# A helical minibinder against an MCpol domain-containing protein

The starting design was a 66-residue minibinder that laid its second and third helices against a largely helical patch of its target, an MCpol domain-containing protein from Streptomyces.

Target: MPFAIIDGDDIGNKVESFILANDVANFIESSRRINFELEGLATRMKELPGVSLVHAGGDSLLIEMEDEAVGLVVEVVNMEQKPGSLTFSAGIGSTLRRSFMALRMAKSSGKCRVVRFEEERE

Starting design: MTEEEKLRIRRAVRAEYLERLKTEDPDAVLRELFYAAEALEDPDTSAAYTDALADIYREVAKRRAQ

Backbone model:
Amino acid sequence: MPFAIIDGDDIGNKVESFILANDVANFIESSRRINFELEGLATRMKELPGVSLVHAGGDSLLIEMEDEAVGLVVEVVNMEQKPGSLTFSAGIGSTLRRSFMALRMAKSSGKCRVVRFEEERE
Amino acid sequence: MTEEEKLRIRRAVRAEYLERLKTEDPDAVLRELFYAAEALEDPDTSAAYTDALADIYREVAKRRAQ
Repeated sequence: MPFAIIDGDDIGNKVESFILANDVANFIESSRRINFELEGLATRMKELPGVSLVHAGGDSLLIEMEDEAVGLVVEVVNMEQKPGSLTFSAGIGSTLRRSFMALRMAKSSGKCRVVRFEEERE
Repeated sequence: MTEEEKLRIRRAVRAEYLERLKTEDPDAVLRELFYAAEALEDPDTSAAYTDALADIYREVAKRRAQ
């Protein structure tokens, strides 16, 4: 069963800018909005057939899914992207380690995207 | 392993694989580096290779966007 690690992009940078501006109100509002978006994403993932939410923590989700559900997970991540506000990077692989490596590739190549590592069949 | 040592490994691996990109299929180069990083038992060395993998992936993506 493949794994996906889904991580919110630049969350630290968004929060840090309000801290440096001494903007307590926007710090709180930004934090609440981020939590709301992550909880919504987790709920959408749990509703997909063949998808299990393994862990939700901080700014990331770990899910496990049937092979047939991978396309649905990718579609949901892409639908939830809100450029200019909150975006997500995701790594998908056949093991937890491979999904993490794929996530690093997604973050390095520009974020706001899903990278899937597939084993070579040929 | 120190952060300096990990950075040194990352740079060396990146340089090697950037050189291979000149003559080899980029998808094959990326796959090989992915497997190389996965095969390493030492977590610090594996992390350095994974960072190099991310560097190579970024370079390939940049070239394809041109």

From helix 2, the binder's Phe34 nestled among target residues Arg98, Met101, Met105 and Phe117, while its Glu38 paired with Arg98. Helix 3 ran past the target's Arg104, Met105 and Ser108. All structures and outcomes here were computed, and none was measured. Each mutant was built on the template, meaning the best design so far.

## 1. L40M and A61L

With L40M and A61L, the binder's predicted hold on the target loosened. Its loop residue Leu40 had made a backbone hydrogen bond to target Arg97, and Ala61 in helix 3 had grazed target Ser109. The mutant could not be placed reliably, and either change may have been responsible.

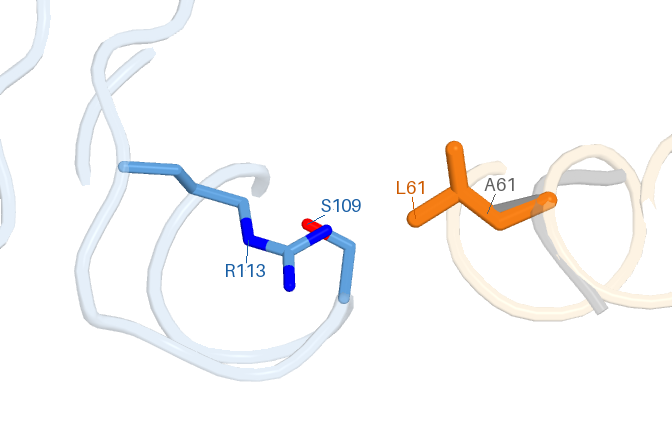
A61L is overlaid on the template's pose near target Ser109 and Arg113, with the old side chain gray, the new one orange and target residues blue. Throughout, dashed lines are the polar contacts of just the one model drawn; some don't hold up in repeat predictions, and the text doesn't count them.

## 2. L53R and Y57F

Carrying L53R and Y57F, the binder was expected to bind less readily. Both helix 3 residues had rested against target Met105, with Tyr57 also reaching target Ser109 and Val115. No dependable pose emerged. Putting a charge beside methionine may have been costly, though so might losing the tyrosine hydroxyl.

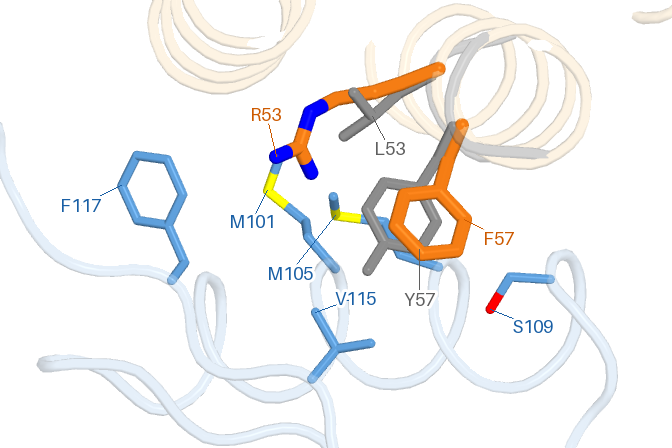
L53R and Y57F are overlaid on the template's pose near target Met105, Ser109 and Val115.

## 3. A54W and D55N

In the A54W and D55N mutant, the modelled interaction was weakened. In helix 3, Ala54 had hydrogen-bonded through its backbone to target Ser108, which Asp55 only brushed. So close an approach may leave no room for tryptophan, but the new pose was uncertain and a charge was removed too.

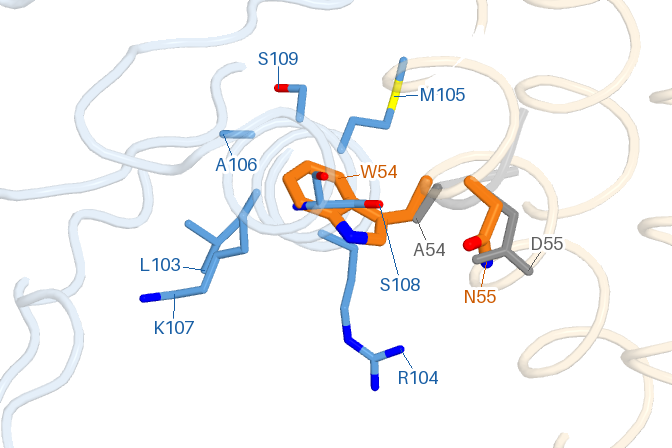
A54W and D55N are overlaid on the template's pose beside target residues Leu103 through Ser109.

## 4. P43L

The P43L mutant was predicted to be about as good a binder as the template, which was retained. Pro43, early in helix 3, had made no lasting contact, whereas leucine just reached target Arg97. The binder's Ala37 and Glu38 lost their backbone hydrogen bonds to that arginine, perhaps offsetting any gain.

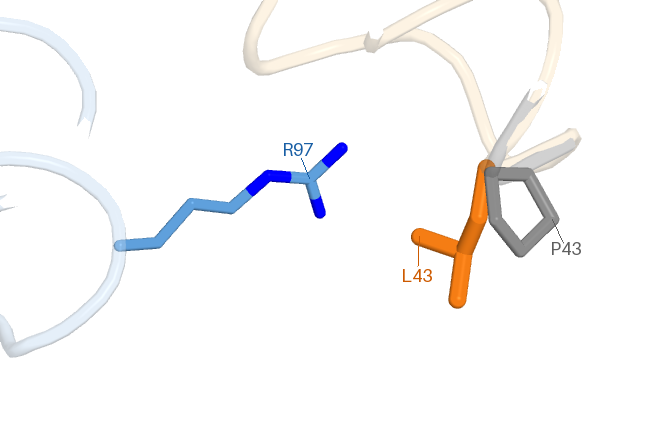
P43L is shown with target Arg97.

## 5. R31E

With R31E, the computed hold on the target slackened. Arg31 in helix 2 had formed a salt bridge with target Glu120 and a hydrogen bond to the backbone of target Glu118. The mutant's position was unresolved, but a glutamate would plausibly be repelled by this acidic loop.

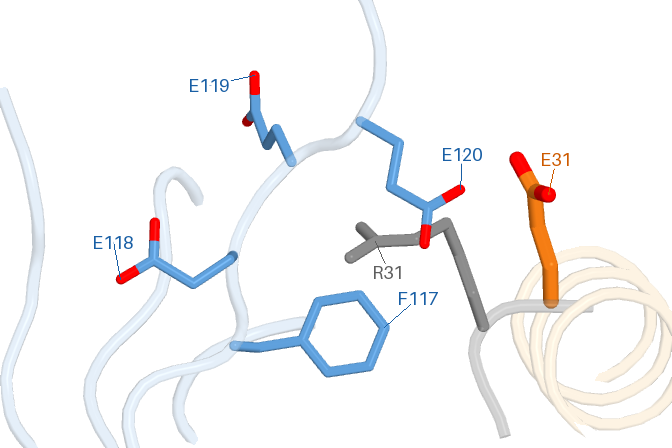
R31E is shown with target Phe117, Glu118, Glu119 and Glu120.

## 6. S46Q and R58Y

Given S46Q and R58Y, the binder was predicted to engage the target less readily. Along helix 3, Ser46 had hydrogen-bonded to target Arg97, and Arg58 had leaned on target Ser108. A longer amide or a rigid ring could have disturbed these contacts, although no trustworthy pose showed which.

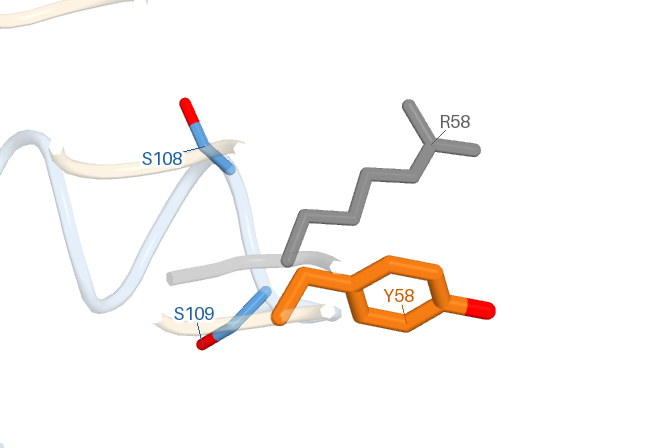
R58Y is shown with target Ser108 and Ser109.

## 7. A47D

In the A47D mutant, the predicted interaction was strengthened. Ala47 in helix 3 had lacked a steady partner. Aspartate formed a salt bridge and a backbone hydrogen bond with target Arg104, which the binder's Asp51 had already engaged. The added charge pairing probably explained the gain, and this mutant became the template.

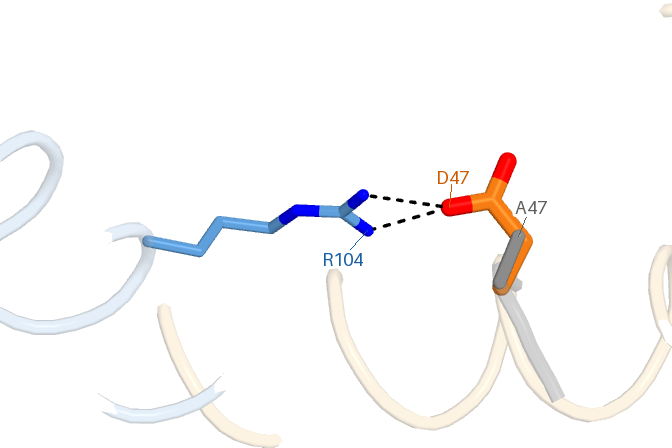
A47D is shown with target Arg104.

## 8. R31H and S46Y

The R31H and S46Y mutant was modelled as a far worse binder than the template. Arg31 had reached target Glu118 and Glu120, while Ser46 had bonded to target Arg97. Histidine may have been too short, or tyrosine too bulky, but without a credible pose these remained guesses.

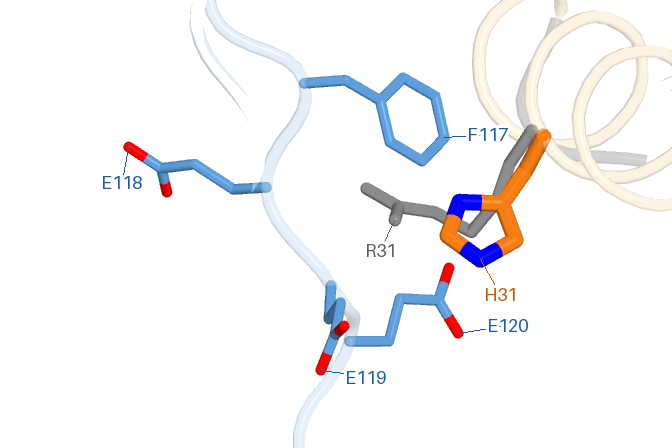
R31H is shown with the target loop from Phe117 to Glu120.

## 9. F34E and A54S

With F34E and A54S, the predicted grip loosened greatly, and no clear pose remained. Phe34 had sat among target Arg98, Met101, Met105 and Phe117, and Ala54 against target Arg104 and Ser108. Burying a carboxylate in largely nonpolar surroundings is usually expensive, though the serine's share was not isolated.

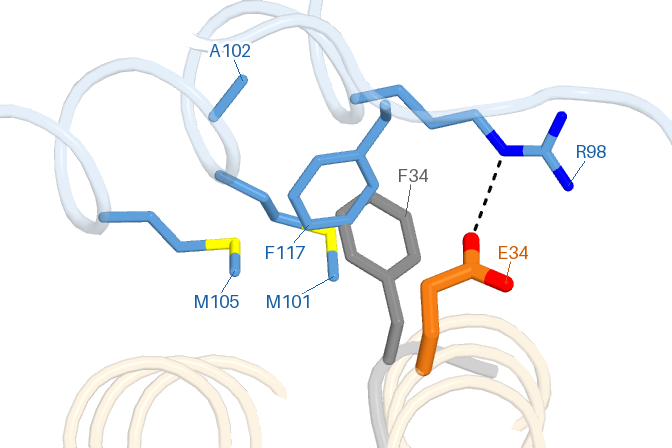
F34E is shown with target Arg98, Met101, Met105 and Phe117.

## 10. Y35F and E38D

Bearing Y35F and E38D in helix 2, the binder was expected to bind far more readily. Tyr35 had lain against target Phe117, whereas phenylalanine merely skimmed target Glu119. Asp38 kept the backbone hydrogen bond to target Arg97 and the salt bridge to Arg98, and added contact with target Met101. The shorter acid may have fitted more snugly, but neither change was tested alone. Both entered the template.

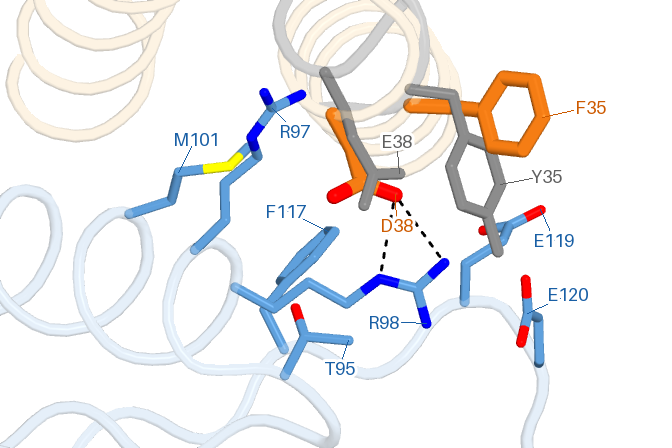
Y35F and E38D are shown with target Arg97, Arg98, Met101, Phe117 and Glu119.

## 11. R58T

In the R58T mutant, the computed interaction was greatly weakened. Arg58 had rested on target Ser108, and the mutant gave no reliable arrangement. Threonine is short and branches near the backbone, so it may have lost that contact or unsettled helix 3.

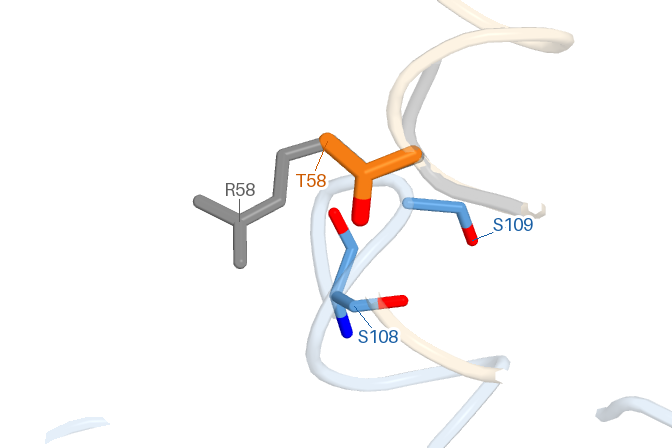
R58T is overlaid on the template's pose near target Ser108 and Ser109.

## 12. A37L

The A37L mutant was predicted to be a much poorer binder than the template. Ala37 in helix 2 had only lightly contacted target Arg97 and Met101. With leucine the pose became uncertain, suggesting crowding. A light contact need not mean there is spare room.

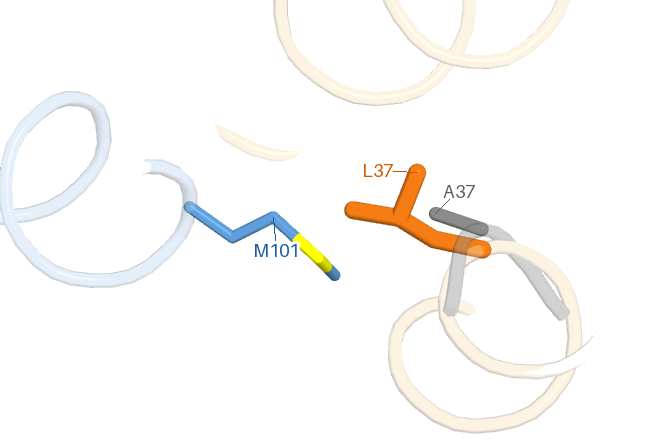
A37L is overlaid on the template's pose beside target Met101.

## 13. F34Q and Y57H

With F34Q and Y57H, the modelled hold loosened sharply. The binder's Phe34 and Tyr57 had met target Met105 from different helices. The more polar replacements yielded no convincing pose, plausibly because they covered this greasy surface poorly, though their effects could not be separated.

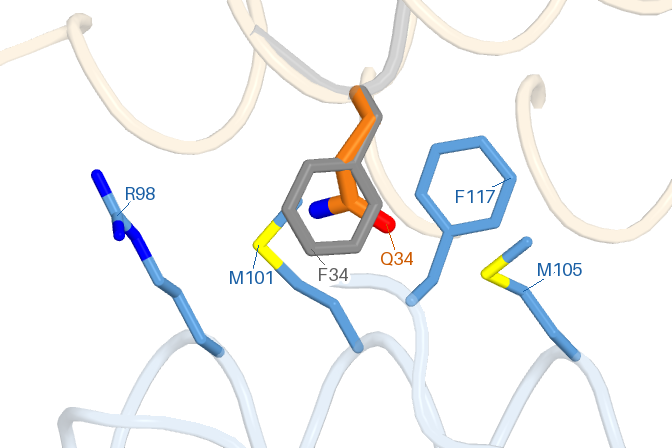
F34Q is overlaid on the template's pose among target Arg98, Met101, Met105 and Phe117.

## 14. S46D

Carrying S46D, the binder was expected to bind far less readily. In this template, Ser46 only grazed target Arg97. An acid near arginine might seem attractive, yet the mutant could not be positioned with confidence, and the contacts did not explain the loss.

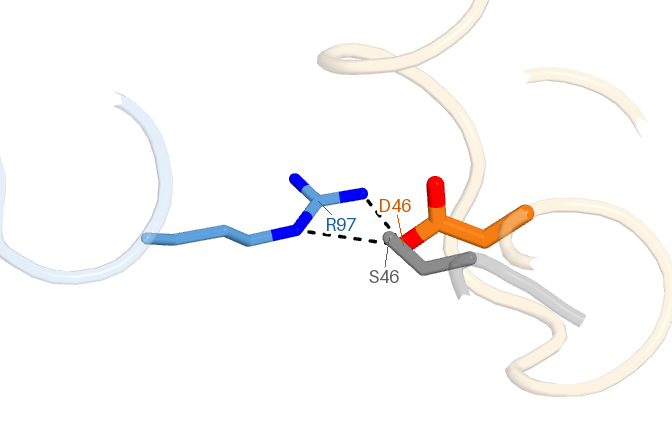
S46D is shown with target Arg97.

## 15. F35Y and P43L

In the F35Y and P43L mutant, the predicted interaction was greatly strengthened. Phe35 had skimmed target Glu119, whereas the restored tyrosine settled against target Arg98. Leu43 brushed target Arg97, where proline had had no steady contact. P43L had made little difference earlier, so the gain may have come from the tyrosine or from the altered surroundings of either position. Both changes passed into the template.

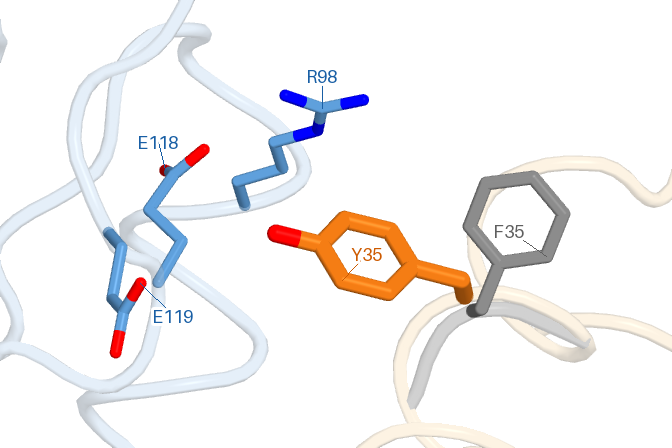
F35Y is shown with target Arg98, Glu118 and Glu119.

## 16. D27K and A37Y

The D27K and A37Y mutant was computed to be a far worse binder than the template. In helix 2, Asp27 had made no persistent contact, while Ala37 had lightly touched target Arg97 and Met101. No firm pose was found. Crowding at position 37 would agree with A37L, although the charge reversal may also have mattered.

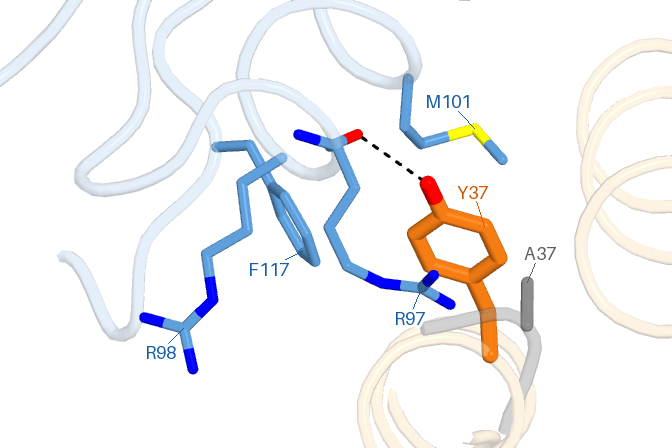
A37Y is shown with target Arg97, Arg98, Met101 and Phe117.

## The final design

The best design was mutant 15, which differed from the start by E38D, P43L and A47D. It was predicted to bind far better than the start, and its interface was modelled with confidence.

Final design: MTEEEKLRIRRAVRAEYLERLKTEDPDAVLRELFYAADALEDLDTSDAYTDALADIYREVAKRRAQ

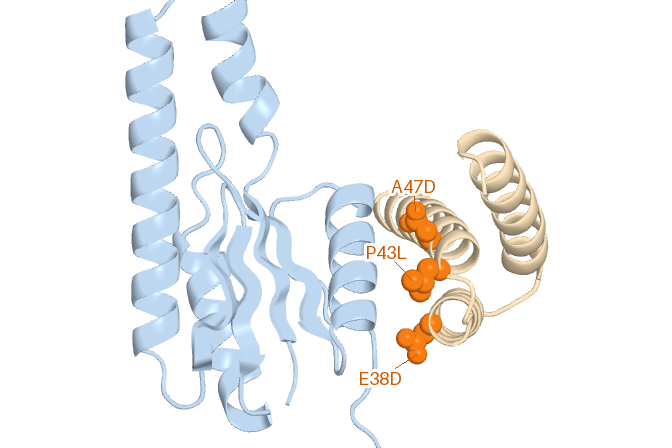
The final complex is shown with the target pale blue, the binder pale orange and side chains that differ from the start as orange spheres.

## What this target wants from a binder

The predictions favored a nonpolar center, with the binder's Phe34, Leu53 and Tyr57 covering the surface around target Met105. Beside it they favored well-placed acids: Asp38 facing target Arg98, and Asp47 and Asp51 facing target Arg104. The best design also combined Tyr35 with Leu43, and retained long arginines at binder positions 31 and 58 and small side chains at 37, 46 and 54.

Single changes argued against an acid at binder position 31 or 46, leucine at 37 and threonine at 58. Paired changes suggested, less firmly, avoiding bulk at 46 and 54, and charged or more polar residues in the nonpolar center.